# Designing a minibinder against an ArsR family regulator

The target, an ArsR family transcriptional regulator from Tissierellia, poses a problem of mixed chemistry. The site combines a hydrophobic patch of leucine, isoleucine and aromatic side chains with a polar, largely basic flank. A binder has to cover the first while supplying partners for the charges it approaches on the second. All structures and binding effects described here were predicted by computation, and none was measured.

Target sequence: MIDIFKALGDENRMRLVNLLIHAELCVCEIEVMLDLNQSNISRHLKKLKDAGIISSSKDAQWIHYKISDKFINENGLLYNYLELEMQKDKILQGDLNRYMKYKNSNLNCQYIREDKDMVLEMIR

Starting binder, a 93-residue minibinder: NEAAIRAATLRFFHLMFSAIATFSRENGLISDFEERRDEARRLLAEYQARGPQQLRDEIAANQAKIARLDKQLTAILRKPLDRWKAEIARLRQ

A model of the two together, with the target as the first chain:
Amino acid sequence: MIDIFKALGDENRMRLVNLLIHAELCVCEIEVMLDLNQSNISRHLKKLKDAGIISSSKDAQWIHYKISDKFINENGLLYNYLELEMQKDKILQGDLNRYMKYKNSNLNCQYIREDKDMVLEMIR
Amino acid sequence: NEAAIRAATLRFFHLMFSAIATFSRENGLISDFEERRDEARRLLAEYQARGPQQLRDEIAANQAKIARLDKQLTAILRKPLDRWKAEIARLRQ
């Protein structure tokens, strides 16, 4: 249980959790939405996965991350607490605005691979 | 009784995150030291045979800081966790 709170007690990991509450995302998508480099994102994802907060799956080409169903089922009150507290945060709202622009533009990981700078400009 | 358990649990969540926030303000984020360690490791690997002693010292210093802060944070969080467990056990009787 302490490991869950330690994993959640970092500003950038909370930005990851906030996005993953709303969408299943690949590392490339998280990178453009949070403007963090992939090595830092991978370390944060590992911390969250090791604490059992997120899970991963692979489709043909991409590894996707989401909030773990087991975490939601076993820690439902904490999950609801986090969801409500994060709605109050301006930085986390900004991250979701970029996600909504991304979603509404019908972008995906392949577009990011082909032209990351164009994707960044479109969701800015 | 379920309302009392819910209220005690929400107070526990608040105390845990508040303790982490206070600890991080006083000591810096553990993730920042992890980033510094990992960057120094990457640079040292790039210059394997000729890596400067400064990079080795930086890796060691950040590893020591990470280990110390992780232990201290765990000890700080143990107390409210144990109090919460005891309160929930009492309320469920």

In the starting model, binder helix 1 lay across target Phe5, Leu77, Leu78 and Tyr81. Helix 2 faced target Asp10, Asn40, Arg43 and Lys47, and helix 3 met target Met1, Ile2 and Lys6. Each mutant was made from, and compared with, the best design so far, called the baseline. All swaps were in the binder.

## 1. Positions 14, 46 and 52

In complex with the target, His14→Ser/Glu46→Arg/Pro52→Arg was predicted to enhance affinity greatly. Position 14, in helix 1, only grazed target Tyr81 as either histidine or serine. Position 46 in a loop and position 52 in helix 3 had no lasting contact with the target before or after.

The contacts did not explain the gain. The arginines made the binder more positive, and removing a proline can change how a helix begins, but no swap was tested alone. All three were carried forward as the new baseline.

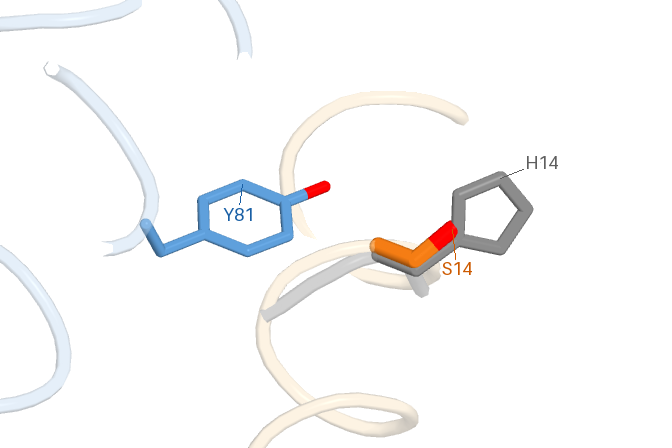
His14→Ser beside target Tyr81, with the old side chain in gray, the new one in orange and target residues in blue. Here and below, any dashes link polar atoms that lie close in one sampled model; only those that persist from model to model count as bonds in the text.

## 2. Position 22

The Thr22→Glu mutant had computed binding on par with the baseline. Neither side chain at this helix 1 position engaged the target, which probably explains why an added negative charge mattered so little. The baseline kept Thr22.

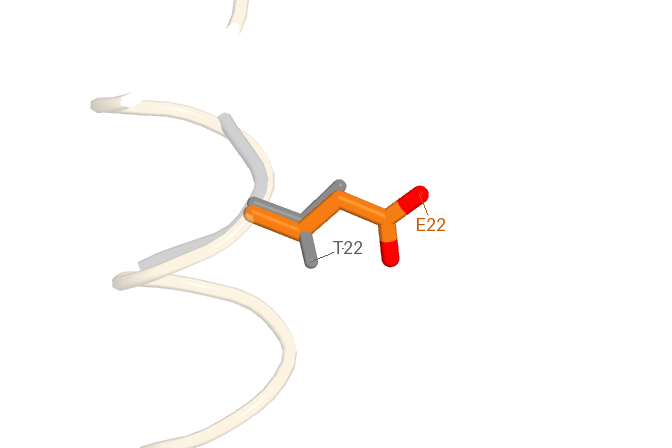
Thr22→Glu, with no target residue near enough to be drawn.

## 3. Positions 9, 14 and 61

There was reason to expect that Thr9→Ser/Ser14→His/Ala61→Glu would make binding much weaker. In the baseline, Thr9 of helix 1 rested against target Leu77, Ser14 brushed target Tyr81, and Ala61 of helix 3 made no persistent contact. The mutant could not be placed reliably on the target, so its contacts were unknown.

Serine lacks threonine's methyl group and may have covered the target leucine less well, although the other swaps could also have contributed. None of the three was kept.

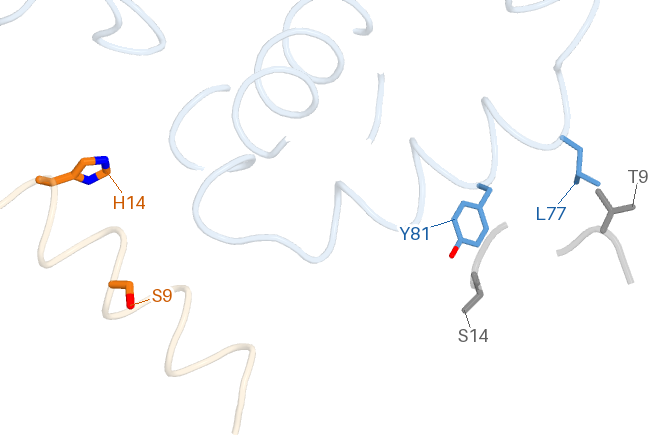
Ser14→His and Thr9→Ser, superimposed on the baseline pose, with target Leu77 and Tyr81.

## 4. Positions 14, 16 and 20

With Ser14→Asn/Met16→Lys/Ile20→Leu, predicted affinity fell steeply. Along helix 1, Met16 and Ile20 had both pressed against target Phe5, with Ile20 also covering target Gly9, while Ser14 sat at the margin by target Tyr81. No dependable binding pose emerged for the mutant.

Lysine was a plausible cause, since it brought a charge to a position that had covered an aromatic ring. Leucine's different branching might also have fitted poorly over the glycine. The effects could not be separated, and the baseline stood.

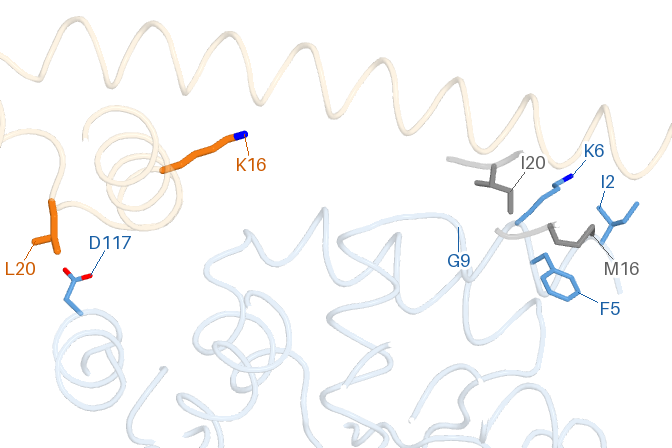
Ile20→Leu and Met16→Lys, superimposed on the baseline pose, near target Ile2, Phe5, Lys6 and Gly9.

## 5. Positions 31, 77 and 84

The modelled effect of Ser31→His/Leu77→Asp/Trp84→Met on binding was a large reduction. Ser31 of helix 2 had hydrogen-bonded to target Asp10. In helix 3, binder Leu77 had lain against target Ile2 and Lys6, and Trp84 against target Met1. The mutant's position on the target was uncertain.

Each swap carried a chemical risk. Histidine is bulky for a site occupied by serine, aspartate is costly to bury beside isoleucine, and methionine offers less surface than tryptophan. Any or all might have mattered, and the set was dropped.

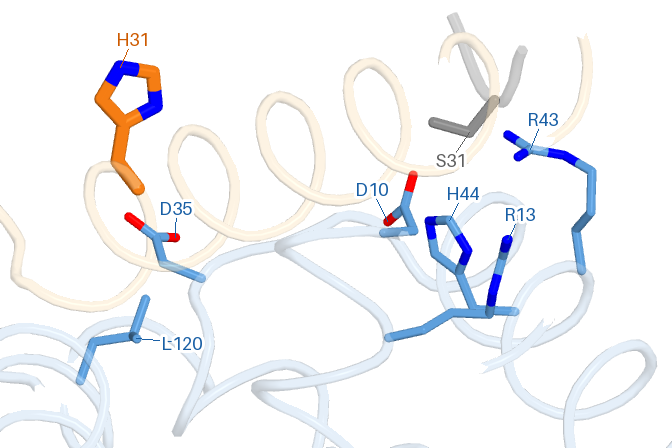
Ser31→His, superimposed on the baseline pose, near target Asp10, Arg13, Arg43 and His44.

## 6. Position 35

Glu35→Arg was an affinity-neutral change in the predictions. Glu35 of helix 2 had touched and hydrogen-bonded to target Asn40, whereas the arginine lay against target Arg43 instead. Elsewhere, binder Glu34 lost its packing against target Arg43, Leu73 against target Lys6, and Thr74 against target Ile2.

Arginine side chains can stack despite their like charges, so the new contact may have offset the losses. The hydrogen bond to target Asn40 appeared dispensable, but giving it up brought no advantage, and Glu35 stayed.

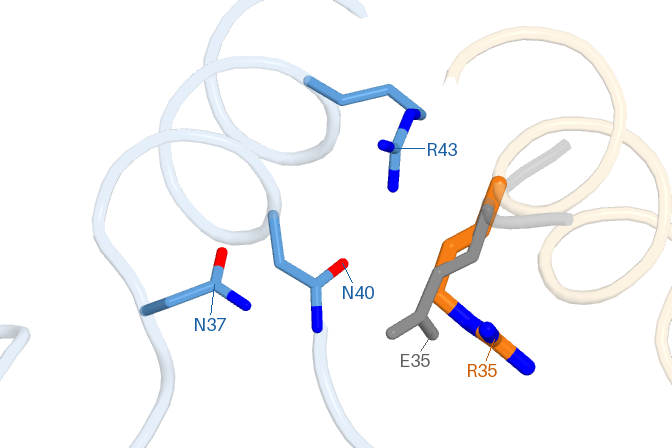
Glu35→Arg with target Asn37, Asn40 and Arg43.

## 7. Positions 12, 13 and 78

For Phe12→Gln/Phe13→Met/Arg78→Val, computed binding was far weaker than that of the baseline. Phe12 had covered target Met1 and Phe5, and Phe13 had nestled among target Phe5, Leu77, Leu78 and Tyr81. Arg78 of helix 3 had leaned on target Ile2. The mutant gave no credible pose.

Removing two neighboring rings from helix 1 probably stripped much of the cover from the hydrophobic patch, though the shorter side chain at 78 may have shared responsibility. The baseline was unchanged.

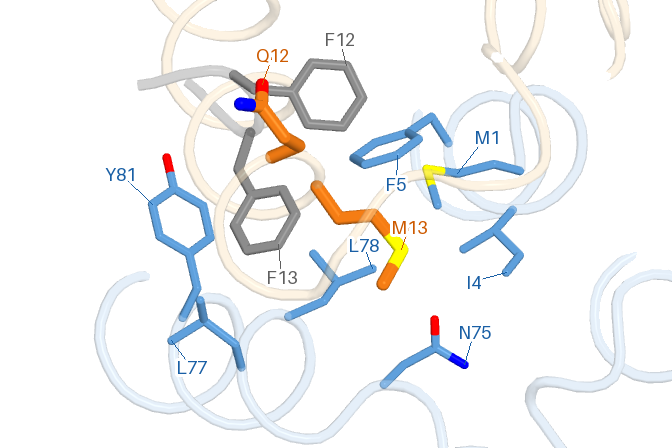
Phe13→Met and Phe12→Gln, superimposed on the baseline pose, with target Met1, Phe5, Leu77, Leu78 and Tyr81.

## 8. Position 13

Phe13→Trp was expected to make binding weaker. Tryptophan kept the same partners as phenylalanine: target Phe5, Leu77, Leu78 and Tyr81. However, binder Arg6, Thr9 and Leu10 all lost contact with target Leu77.

The larger ring may have propped the early turns of helix 1 away from the target. A swap can preserve its own contacts and still cost its neighbors theirs. Phe13 was retained.

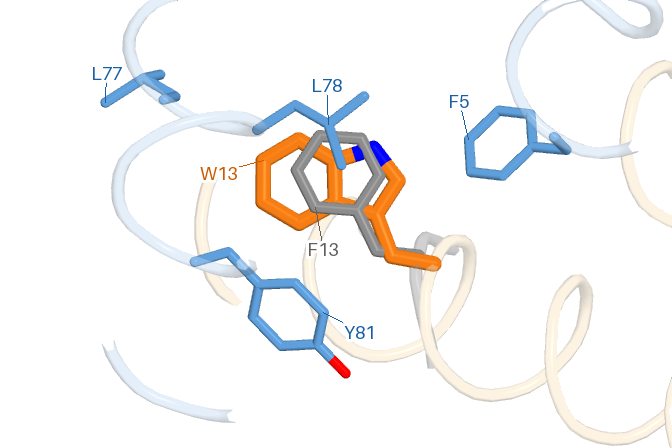
Phe13→Trp among target Phe5, Leu77, Leu78 and Tyr81.

## 9. Positions 14 and 51

When the binder was modified by Ser14→His/Gly51→Asn, its predicted affinity rose. The restored His14 skimmed target Tyr81 just as serine had, and loop position 51 had no stable target contact as either residue.

Replacing a flexible glycine might have steadied the loop, but the contacts offered no explanation and neither swap was isolated. The result did suggest that serine had not been essential to the gain in mutant 1, and that histidine alone was unlikely to account for the loss in mutant 3. Both swaps entered the baseline.

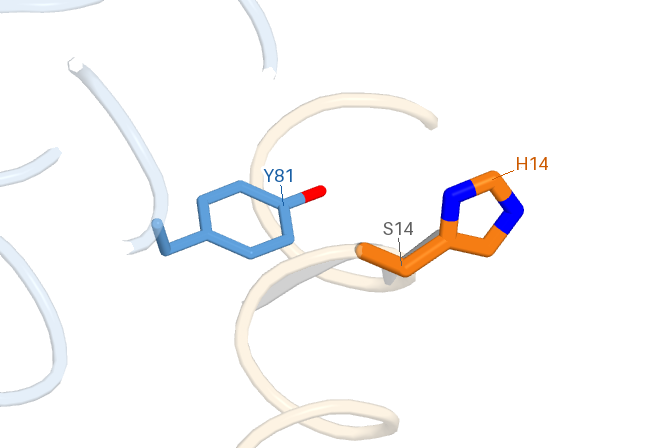
Ser14→His beside target Tyr81.

## 10. Positions 35, 73 and 77

Judged against the baseline, Glu35→Asp/Leu73→Gly/Leu77→Arg brought a sharp reduction in modelled binding. Glu35 had hydrogen-bonded to target Asn40. Both binder leucines had flanked target Lys6, with Leu77 also reaching target Ile2. No reliable complex was obtained.

Since position 35 had tolerated arginine, suspicion fell more on helix 3. Glycine removes a side chain and tends to destabilize helices, while arginine at 77 would put a positive charge near the target lysine. The swaps were not carried forward.

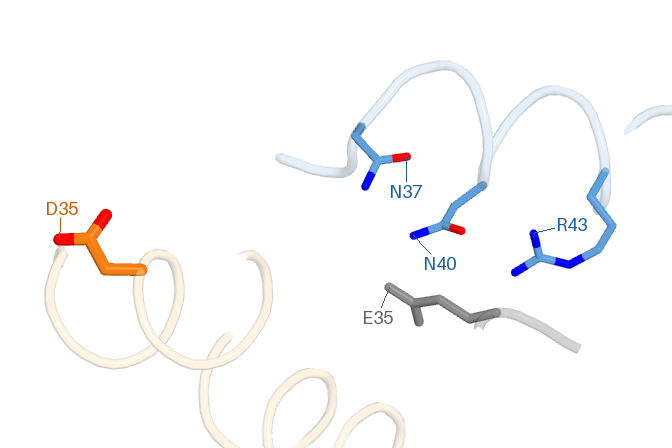
Glu35→Asp, superimposed on the baseline pose, with target Asn37, Asn40 and Arg43.

## 11. Position 81

Leu81→Glu was predicted to be a strongly affinity-reducing change. Leu81 of helix 3 had sat against target Ile2, and with glutamate the binder no longer had a well-defined place on the target.

This single swap showed how sensitive the position was. A carboxylate against isoleucine would give up water without gaining a polar partner, which probably made it a poor substitute for a hydrocarbon side chain. Leu81 remained.

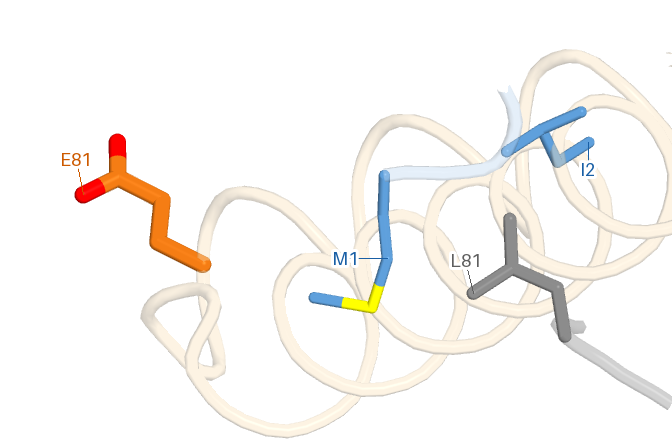
Leu81→Glu, superimposed on the baseline pose, with target Met1 and Ile2.

## 12. Position 78

The computed binding of the Arg78→Phe mutant was much weaker than the baseline's. Arg78 had also touched target Ile2, but no trustworthy pose was found with phenylalanine.

A hydrophobic neighbor evidently did not guarantee that a hydrophobic swap would help. Arginine can lay its flexible stem on a nonpolar group while leaving its charge in water, which neither phenylalanine nor the valine of mutant 7 could do. That may be why it suited this position, and it was kept.

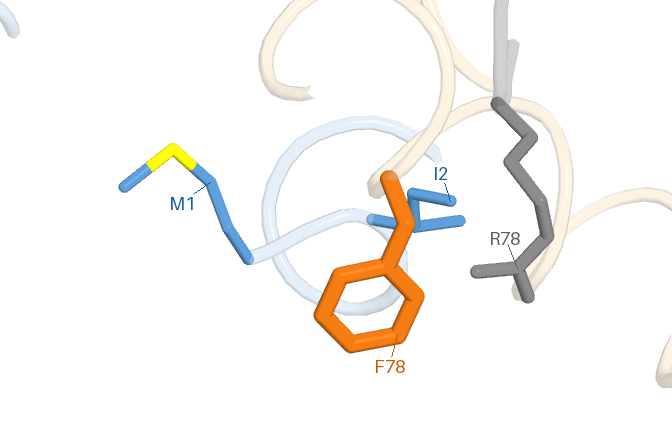
Arg78→Phe, superimposed on the baseline pose, with target Met1 and Ile2.

## 13. Position 80

The predictions gave reason to expect stronger binding from Pro80→Ile. Neither residue made sustained contact with the target, and the only reported contact change was that binder Thr74 came away from target Ile2.

The benefit was therefore probably indirect. Proline lacks the backbone amide hydrogen that a helix needs, and this one lay within helix 3 among the target-facing Leu77, Arg78, Leu81 and Trp84. Isoleucine may have let that stretch form a more regular helix. The mutant became the baseline.

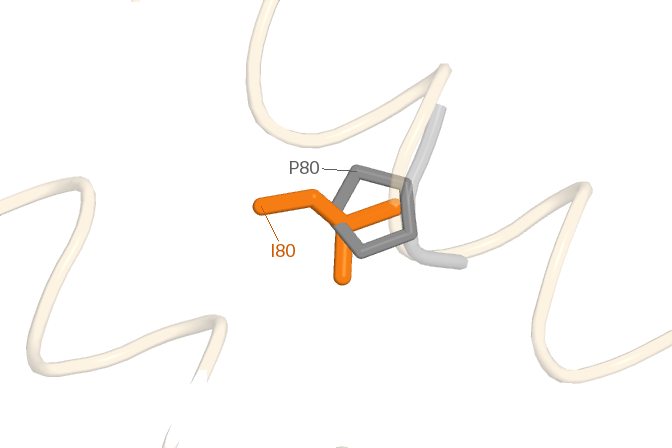
Pro80→Ile, with no target residue close enough to be shown.

## 14. Positions 25, 51 and 65

Through Arg25→Ala/Asn51→Arg/Lys65→Ile, modelled affinity dropped a long way. These positions, in helix 1, a loop and helix 3 respectively, had no regular contact with the target in either design.

The contacts left this loss unexplained. Changes to the binder's own folding or charge distribution were possible causes, and distance from the interface was clearly no assurance of tolerance. All three swaps were discarded.

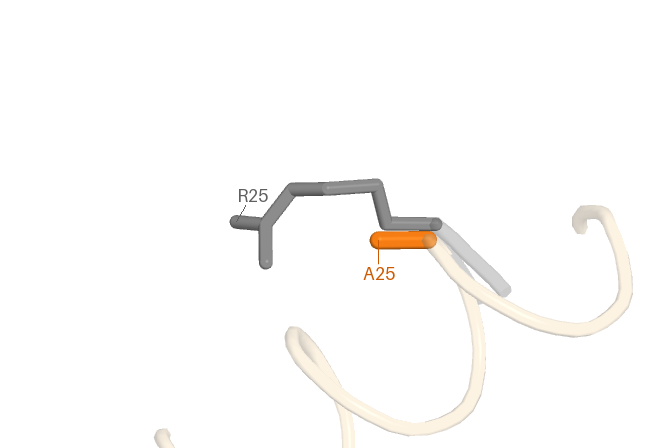
Arg25→Ala, with no target residue within drawing range.

## 15. Positions 20 and 81

The predicted effect of Ile20→Asp/Leu81→Phe was a severe reduction in binding. Ile20 had covered target Phe5 and Gly9, and Leu81 had met target Ile2. The mutant's binding geometry could not be established.

Aspartate put a charge on a nonpolar surface, while phenylalanine may have been too bulky for the leucine's place. Together with mutants 4 and 11, this suggested that shape as well as hydrophobicity might matter at both positions, though only the glutamate at 81 was tested alone. The baseline held.

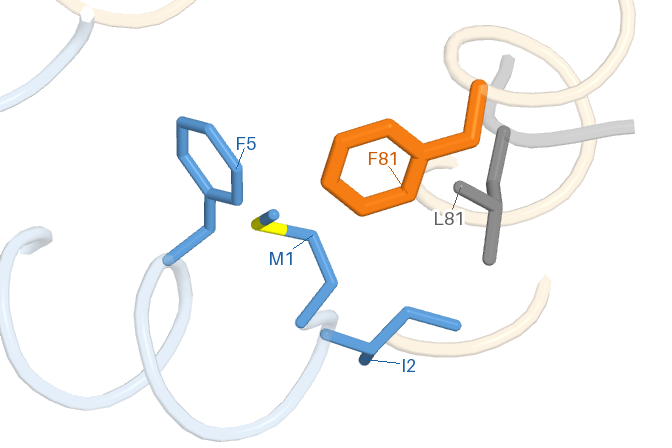
Leu81→Phe with target Met1, Ile2 and Phe5.

## 16. Positions 14, 31 and 70

His14→Phe/Ser31→Ala/Asp70→Ser lowered computed affinity markedly. His14 had been at the fringe of target Tyr81, Ser31 had hydrogen-bonded to target Asp10, and Asp70 of helix 3 had formed a salt bridge with target Lys6. The mutant settled into no convincing pose.

Alanine cannot supply that side-chain hydrogen bond, and serine cannot form a salt bridge. Losing both polar links was a plausible cause, although the phenylalanine could not be excluded. The swaps were not adopted.

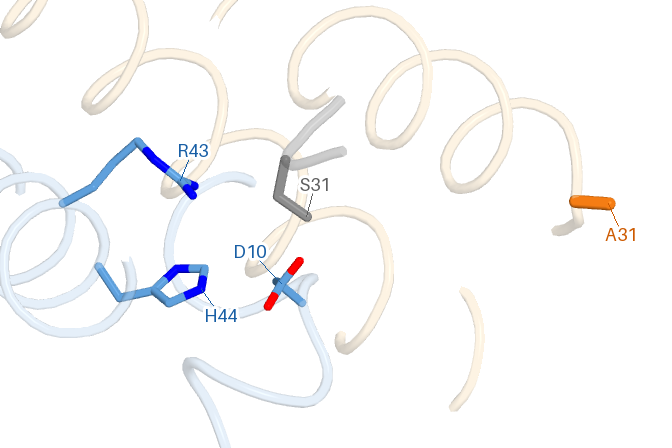
Ser31→Ala, superimposed on the baseline pose, with target Asp10, Arg43 and His44.

## The best design

Mutant 13 was the best design overall, with a confidently modelled interface and far stronger predicted binding than the start. It carried Glu46→Arg/Gly51→Asn/Pro52→Arg/Pro80→Ile, position 14 having returned to histidine. None of the four retained swaps made steady contact with the target.

Final sequence: NEAAIRAATLRFFHLMFSAIATFSRENGLISDFEERRDEARRLLARYQARNRQQLRDEIAANQAKIARLDKQLTAILRKILDRWKAEIARLRQ

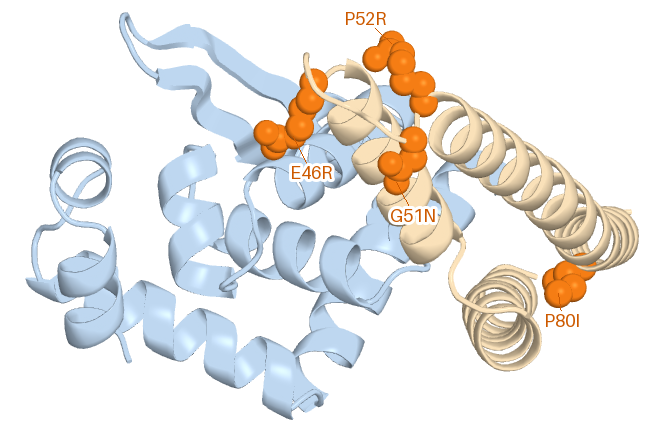
The whole final complex, with the target in pale blue, the binder in pale orange and side chains that differ from the start as orange spheres.

## What this target wants from a binder

The predictions favored a closely fitted hydrophobic face on helix 1. Binder Phe13 and Phe17 covered target Phe5, Leu78 and Tyr81, with Phe17 extending to target Leu8 and Leu82. Binder Phe12, Met16 and Ile20 surrounded target Phe5, while Arg6, Thr9 and Leu10 lined target Leu77. At binder position 13, phenylalanine was preferred to the larger tryptophan.

On helix 3, the favored arrangement was leucine at 73, 77 and 81, arginine at 78 and tryptophan at 84, spread over target Met1, Ile2 and Lys6. The polar flank was matched by binder Ser31 at target Asp10, Asp70 and Thr74 at target Lys6, Glu34 at target Arg43 and Lys47, and Asp38 at target Arg43. Several of these residues were never varied or were changed only in groups, so their individual worth remained uncertain. Binder positions 22 and 35 each tolerated a change in charge.

The predictions argued against glutamate at binder position 81, phenylalanine at 78 and, less conclusively, charges at 16, 20 or 77. They favored keeping the contact face intact and refining the scaffold behind it, most clearly by replacing the proline at 80, while checking each such swap because distant changes could also be costly.